The target is a corrinoid adenosyltransferase from the PVC group of bacteria, or possibly one domain of that enzyme. Its site is a largely helical surface bearing acidic, basic and aromatic side chains, and the partner is a 67-residue minibinder.

Target sequence: MRSGKMRVATGKGDDGKTRFGGREYFKDDLLIEALGQLDELVSALGMVYLYEPHWDMRAEIREIQDRLLMCARWLCATACGDETDSGELTAFLEELTRKCERLEQELHLEPRQVLPGENMSSTYLDHARVVARRCERRLVSLKRDGEVDPDVVLKVANRLSDYLWLLARRADLQVH

Starting binder sequence: SMSLEEKLNALLDEARQAVEDKDRSAFFKARRQGVDEVKEHGNDEQGQAFTDQMDALYAELRERIAQ

The two are predicted to dock like this:
Amino acid sequence: MRSGKMRVATGKGDDGKTRFGGREYFKDDLLIEALGQLDELVSALGMVYLYEPHWDMRAEIREIQDRLLMCARWLCATACGDETDSGELTAFLEELTRKCERLEQELHLEPRQVLPGENMSSTYLDHARVVARRCERRLVSLKRDGEVDPDVVLKVANRLSDYLWLLARRADLQVH
Amino acid sequence: SMSLEEKLNALLDEARQAVEDKDRSAFFKARRQGVDEVKEHGNDEQGQAFTDQMDALYAELRERIAQ
């Protein structure tokens, strides 16, 4: 097979390994697993975006997706031993925290069991929430392994799942 | 001082430049600023129009980065 065009199906990675930062990893390495979970969360938010009718929330979902990609880039750079600054990650965490607090005050929700499926927006938000929770579990595993400290990225995943839950509850209230 | 429409058009120009430069950071900065301006000074129709235009530019940015 001769390379002369961009190919998607190249056979790279067929041996269960991948490369980045000049280093080779098994595809089930804890770092690779965590990065894959961040990627899945970005994808799950894509469905949230498609079913979100309000322009400002659509714009916010795009911003969250971009800032999650920033988290992934930060994690990759940190794993490669590059100098990294977590200031933007901390700002993202603080913004999510403030938004959660504001929604909690606005919605006056009481603890109760919620069954997803009331409408498309809230259903996809609830799905993205549990993807974020799975992402958090993989980041905890990475932290416990000790080779790479996910630092603020772990807190972002945790806070984002709370925010997505609140957004789903708000979407249930906005049914027309 | 600039009208909302003039400010949003300037931000769209910044976004177009970010697309040319393949600069994700500059692109999302312009988008965030425009969203904030519409939330503070605009209405839903202006917000929808702005974000539709930014979404089209983002699709273009993604294609150029993917090369």
């Amino acid at each position: 097979m001769r390379s002369g065009k961009m190919r998607v199906a190249t056979g790279k990675g067929d041996d269960g390994k991948t490369r980045f930062g000049g280093r080779e990893y098994f595809k089930d390495d804890l770092l690779i697993e965590a990065l894959g979970q961040l990627d899945e969360l970005v994808s799950a938010l894509g469905m949230v975006y498609l079913y979100e009718p309000h322009w400002d929330m659509r714009a916010e979902i795009r911003e969250i997706q971009d800032r999650l990609l920033m988290c992934a880039r930060w994690l990759c750079a940190t794993a490669c031993g590059d100098e990294t600054d977590s200031g933007e990650l901390t700002a993202f965490l603080e913004e999510l925290t403030r938004k959660c607090e504001r929604l909690e005050q606005e919605l006056h929700l009481e603890p109760r069991q919620v069954l997803p499926g009331e409408n498309m927006s809230s259903t996809y938000l609830d799905h993205a929430r549990v993807v974020a929770r799975r992402c958090e579990r993989r980041l905890v595993s990475l932290k416990r392994d000790g080779e790479v400290d996910p630092d603020v990225v772990l807190k972002v995943a945790n806070r984002l799942s709370d925010y997505l839950w609140l957004l789903a509850r708000r979407a249930d209230l906005q049914v027309h | 001082s600039m009208s909302l429409e003039e400010k949003l058009n300037a931000l769209l120009d910044e976004a177009r430049q970010a697309v040319e430069d393949k600069d994700r950071s500059a692109f999302f900065k312009a988008r965030r600023q425009g969203v904030d301006e519409v939330k503070e000074h605009g209405n839903d129709e202006q917000g929808q129009a702005f974000t539709d235009q930014m979404d089209a530019l983002y699709a273009e940015l993604r294609e150029r980065i993917a090369q």

All structures and effects described here are predicted by a model, and none has been checked by experiment.

The binder meets the target mainly through its second and third helices. Each round makes one swap in the working design, the best so far, and is judged against it.

The first round, p.Arg32Tyr, replaces an arginine on the binder's second helix that lies against the target's Glu63 and forms a salt bridge with it. The variant ranks lower. The model cannot place it reliably, so its contacts are unknown, but a neutral tyrosine could not preserve the charge pair. Arg32 stays.

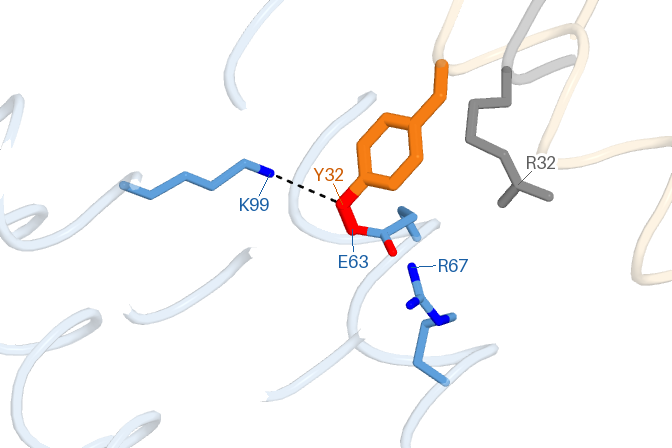
The p.Arg32Tyr swap near target Glu63, Arg67 and Lys99, with the old side chain gray, the new one orange and target residues blue. In every panel, a dashed line is a polar contact in that particular model; a bond that most other predictions lack is treated as absent in the text.

Next door, binder Arg31 hydrogen-bonds to the backbone of target Ala59 and rests against Ala59 and Arg62. With p.Arg31Met, the modelled interaction gets much stronger. Methionine keeps only the contact with Ala59. Removing a positive charge from beside the target's Arg62 probably more than repays the lost hydrogen bond. Met31 enters the working design.

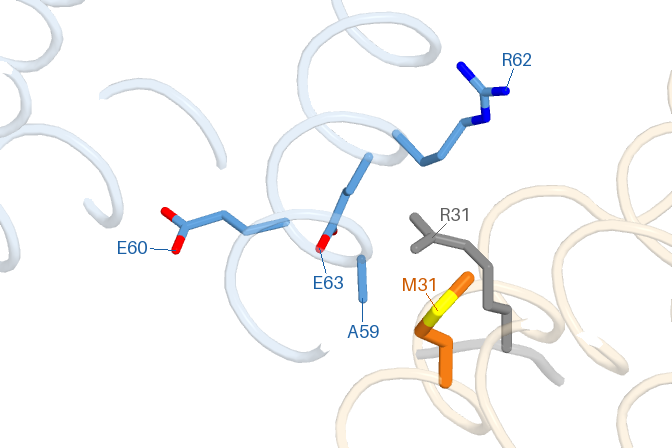
The p.Arg31Met swap with target Ala59, Glu60, Arg62 and Glu63.

One helical turn away, p.Phe28Val exchanges a ring that now spreads across target Arg62, Glu63 and Asp66. Computed binding goes down sharply. Valine reaches only Glu63, and a new salt bridge from binder Arg32 to target Glu95 does not compensate. Even charged side chains have nonpolar stems, which the ring probably covers far better. Phe28 is kept.

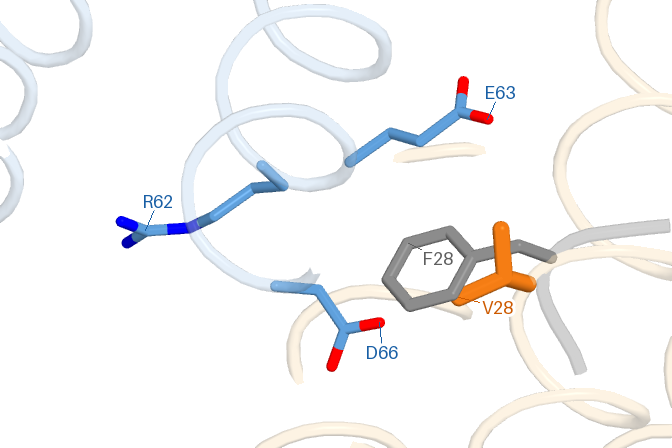
The p.Phe28Val swap with target Arg62, Glu63 and Asp66.

On the binder's third helix, Tyr58 leans on target Asp66 and hydrogen-bonds to it. The swap p.Tyr58Gln gives a poorer predicted binder. Glutamine only grazes Arg62 and Asp66. Although it too can donate hydrogen bonds, it seems to lack the reach and broad face of tyrosine, which remains in place.

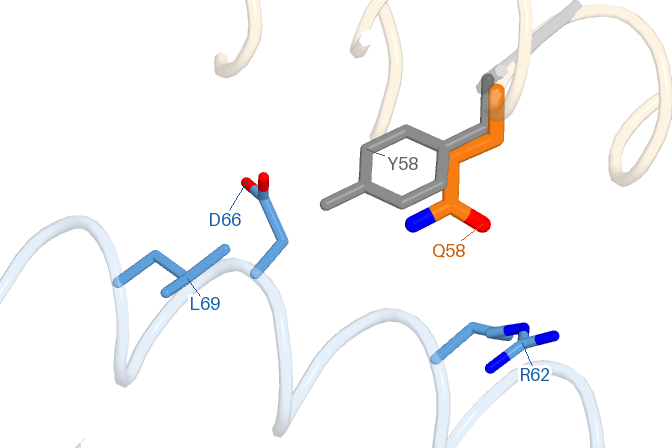
The p.Tyr58Gln swap with target Arg62, Asp66 and Leu69.

Earlier in that helix, Gly47 makes only glancing contact with the target's Trp55. The p.Gly47Arg variant ranks far worse and is set aside. No dependable arrangement of the complex emerges, so contacts cannot explain the drop, though there may simply be no room for a long side chain.

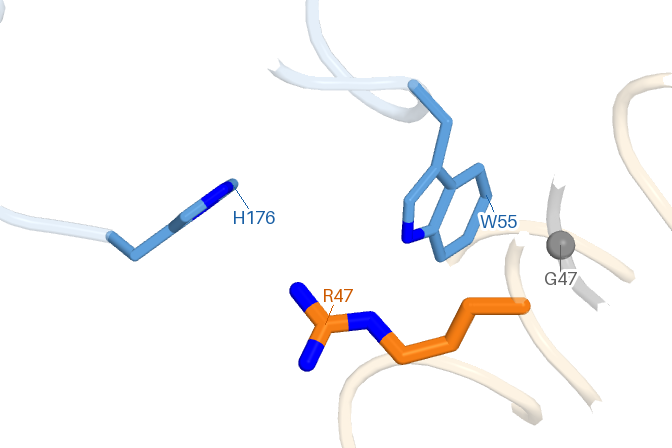
The p.Gly47Arg swap with target Trp55 and His176.

The same glycine beside target Trp55 becomes an aromatic residue in p.Gly47Phe. The modelled interaction gets much weaker, and the binder's placement is again uncertain. That a charged and a nonpolar side chain both fare so badly points to size as the shared problem. Gly47 is retained.

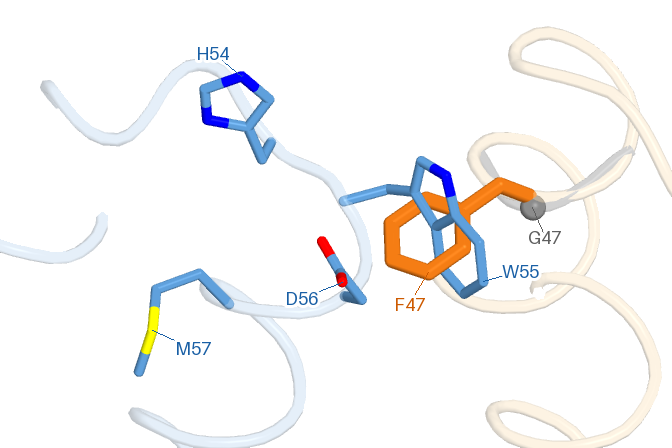
The p.Gly47Phe variant laid onto the earlier design's pose, with target His54, Trp55, Asp56 and Met57.

The binder's adjacent Gln48 just brushes target Trp55 and Arg58. After p.Gln48Glu, computed binding goes up. Glutamate settles against Trp55 and forms a salt bridge with Arg58, while binder Asp55 gains one with target Arg62. Since glutamine and glutamate have nearly the same shape, the negative charge is the likely source of the gain. Glu48 is carried forward.

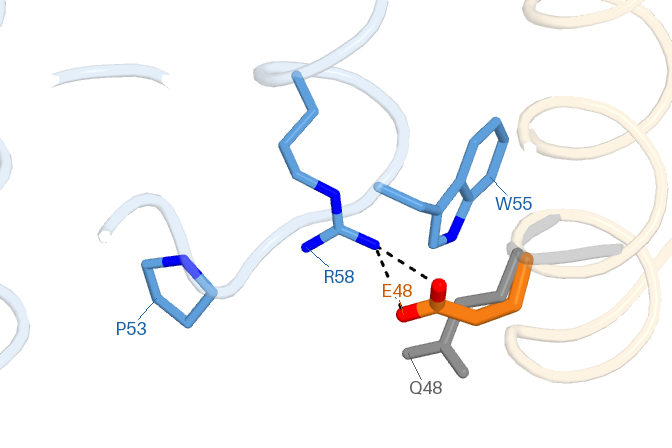
The p.Gln48Glu swap with target Pro53, Trp55 and Arg58.

The round with p.Met31Ala shortens the binder side chain that rests on target Ala59. The ranking hardly moves, although alanine has no lasting contact with the target. Methionine's packing thus appears to add little, which supports the idea that the earlier gain came from removing arginine. The working design keeps Met31.

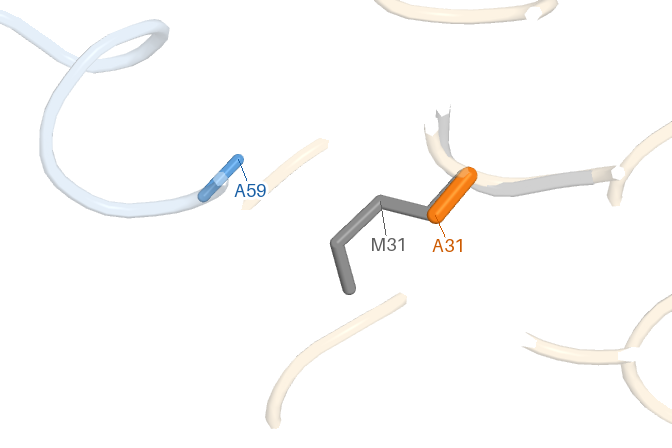
The p.Met31Ala swap with target Ala59.

Binder Arg32, which packs and pairs with target Glu63 but also sits near the like charge of Arg67, is changed by p.Arg32Ile. This design ranks worse. Isoleucine still touches Glu63 without the salt bridge, and binder Arg24 and Tyr58 stop packing against target Asp66. As with tyrosine, losing the charge pair is a plausible cause, and it seems to outweigh any relief from repulsion. Arg32 is left as it is.

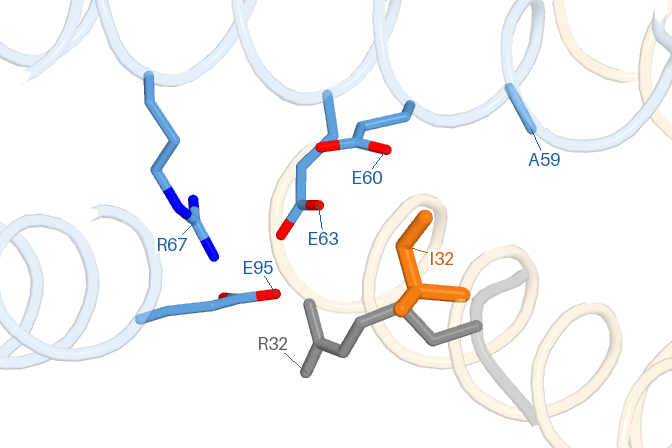
The p.Arg32Ile swap with target Ala59, Glu60, Glu63, Arg67 and Glu95.

In p.Phe28Arg, a positive side chain replaces the binder's ring over target Arg62, Glu63 and Asp66. The result is a much poorer predicted binder. Arginine forms a salt bridge with Asp66 and lies along Glu63 and Arg67, but this brings it close to Arg67's positive charge. Binder Arg32 gains a bridge to Glu95, while Arg24 loses its packing on Asp66, Ser25 its hydrogen bond to Glu88, and Tyr58 its packing on Arg62. New charge pairs apparently cannot replace the fit of Phe28, which stays.

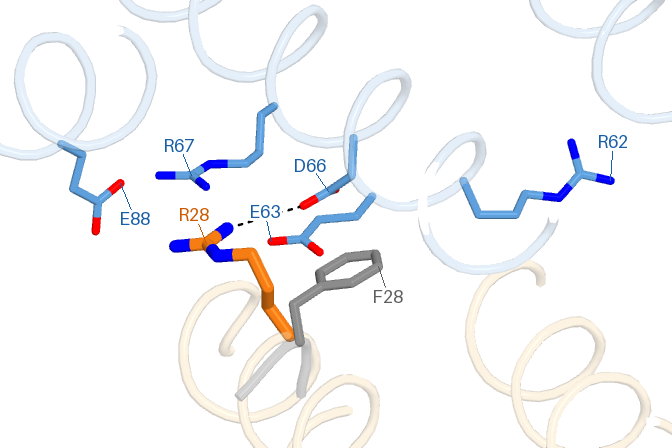
The p.Phe28Arg swap with target Arg62, Glu63, Asp66, Arg67 and Glu88.

Near the start of the binder's third helix, Asp44 both touches and hydrogen-bonds to target Trp55. With p.Asp44Trp, the design ranks lower. The new ring spreads over Pro53, His54 and Trp55, but the hydrogen bond is gone. That specific polar contact seems to be worth more than wider coverage, and Asp44 is kept.

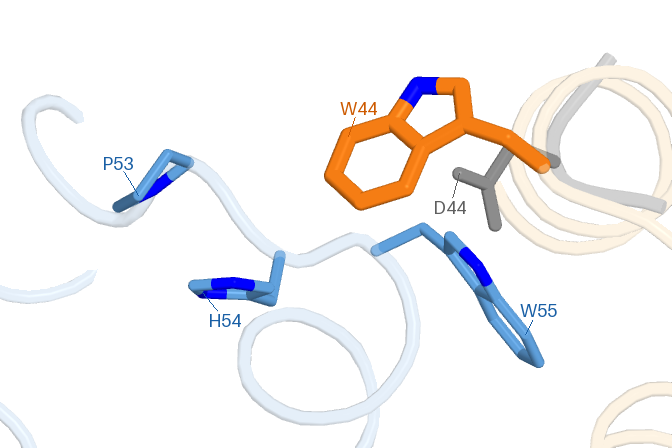
The p.Asp44Trp swap with target Pro53, His54 and Trp55.

At the other end of the interface, p.Ser25Tyr replaces a binder serine that hydrogen-bonds to target Glu88. Computed binding is about the same. Tyrosine merely skims Glu88, suggesting that the bond matters little and that this edge has room for a larger residue. Ser25 remains.

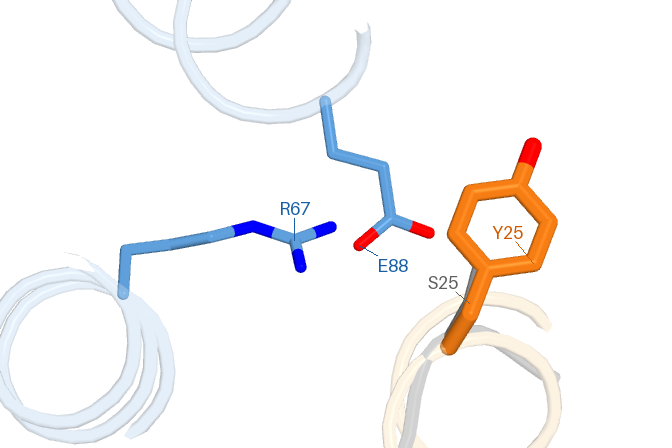
The p.Ser25Tyr swap with target Arg67 and Glu88.

The swap p.Glu48Asp removes one carbon from the binder side chain that lies on target Trp55 and pairs with Arg58. The variant ranks about level with the working design. Aspartate preserves both interactions, so charge appears to count for more than exact length. Glu48 stays.

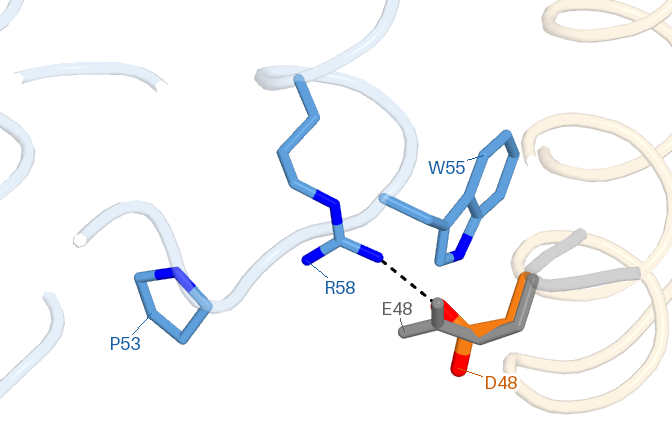
The p.Glu48Asp swap with target Pro53, Trp55 and Arg58.

A single hydroxyl is added by p.Phe28Tyr to the binder ring that covers target Arg62, Glu63 and Asp66. The modelled interaction gets far weaker. Tyrosine keeps Glu63 and Asp66 but loses Arg62, as does binder Asp55, and Arg32 again bridges to Glu95. All three replacements of Phe28 give up the packing on Arg62, which suggests a close fit that even a hydroxyl disturbs. Phenylalanine is retained.

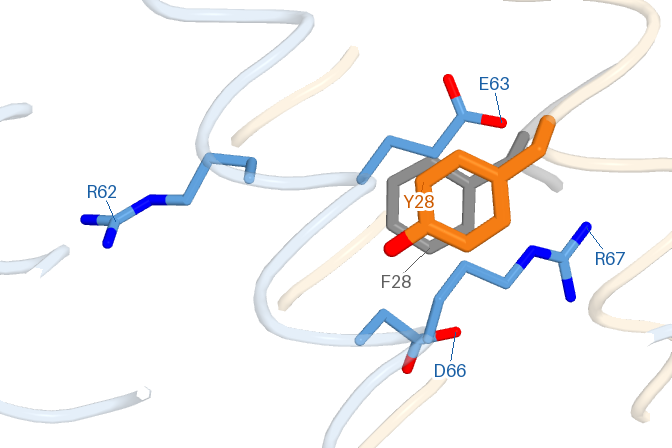
The p.Phe28Tyr swap with target Arg62, Glu63, Asp66 and Arg67.

With p.Asp44Asn, the binder residue that packs against and hydrogen-bonds to target Trp55 loses its charge. The ranking is essentially unchanged. Asparagine makes both contacts, so, taken with the tryptophan result, the position seems to need a compact hydrogen-bonding group, charged or not. The working design keeps Asp44.

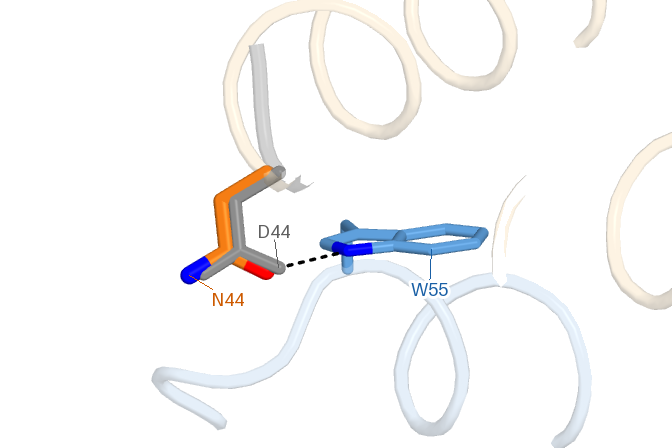
The p.Asp44Asn swap with target Trp55.

Further along the third helix, p.Asp55Gly removes the binder side chain that forms a salt bridge with target Arg62. The design is neither a better nor a poorer predicted binder. Glycine makes no persistent contact, and binder Ser25 also loses its bond to target Glu88. The bridge evidently adds little, perhaps because water competes for both charges, and it is unlikely to explain the earlier gain with Glu48. Asp55 is left in place.

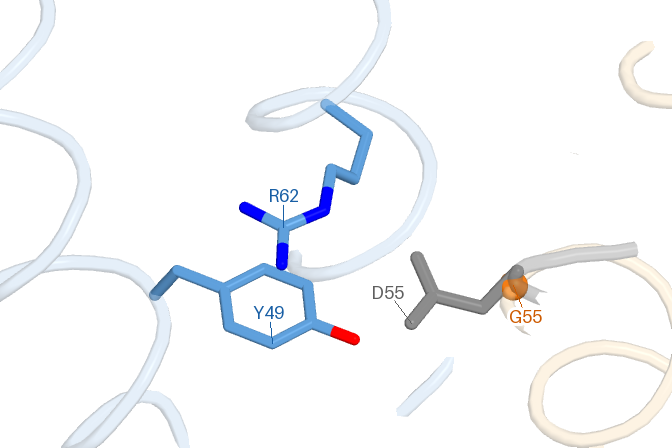
The p.Asp55Gly swap with target Tyr49 and Arg62.

On the binder's second helix, Arg24 forms a salt bridge with target Asp66 and lies against both Asp66 and the positively charged Arg73. After p.Arg24Ser, computed binding goes up by a large margin. Serine hydrogen-bonds to Asp66 and Arg67, and binder Ser25 gains a bond to Arg67, although binder Asp23 now lies near the like charge of target Glu88. The probable benefit is relief of repulsion from Arg73, with the smaller side chain allowing a closer approach. Ser24 joins the working design.

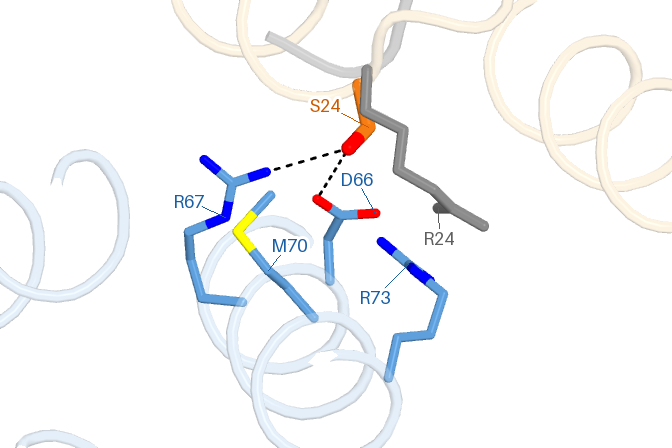
The p.Arg24Ser swap with target Asp66, Arg67, Met70 and Arg73.

The best design overall combines p.Arg31Met, p.Gln48Glu and p.Arg24Ser. It ranks far higher than the starting binder, and its interface is predicted with confidence.

Final binder sequence: SMSLEEKLNALLDEARQAVEDKDSSAFFKAMRQGVDEVKEHGNDEQGEAFTDQMDALYAELRERIAQ

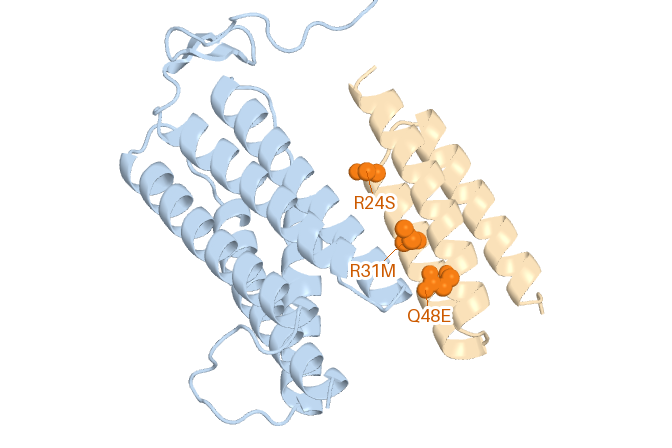
The whole final complex, with the target pale blue, the binder pale orange and side chains that differ from the start as orange spheres.

The predictions favor a binder that holds two patches of this target. At the patch around target Arg62, Glu63 and Asp66, they favor phenylalanine at binder position 28, arginine at 32 to pair with Glu63, and tyrosine at 58 to bond with Asp66. Position 24 does best with a small hydrogen-bonding serine, and position 31 with an uncharged residue, either methionine or alanine.

At the patch around target Trp55, they favor a compact hydrogen-bonding residue at binder position 44, glycine at 47, and either acidic residue at 48 to meet target Arg58. Binder Val35, Val38, Lys39 and Thr51 also surround that ring, with Lys39 bridging to target Asp56, but none of them was varied. Binder positions 25 and 55 appear tolerant, on the evidence of one swap each.

The models disfavor replacing Phe28, even with tyrosine, adding bulk at 44 or 47, and giving up the charge at 32 or the ring at 58. They also disfavor arginine at 24, 28 and 31, where it lies close to the target's own arginines, even when it can form a salt bridge there.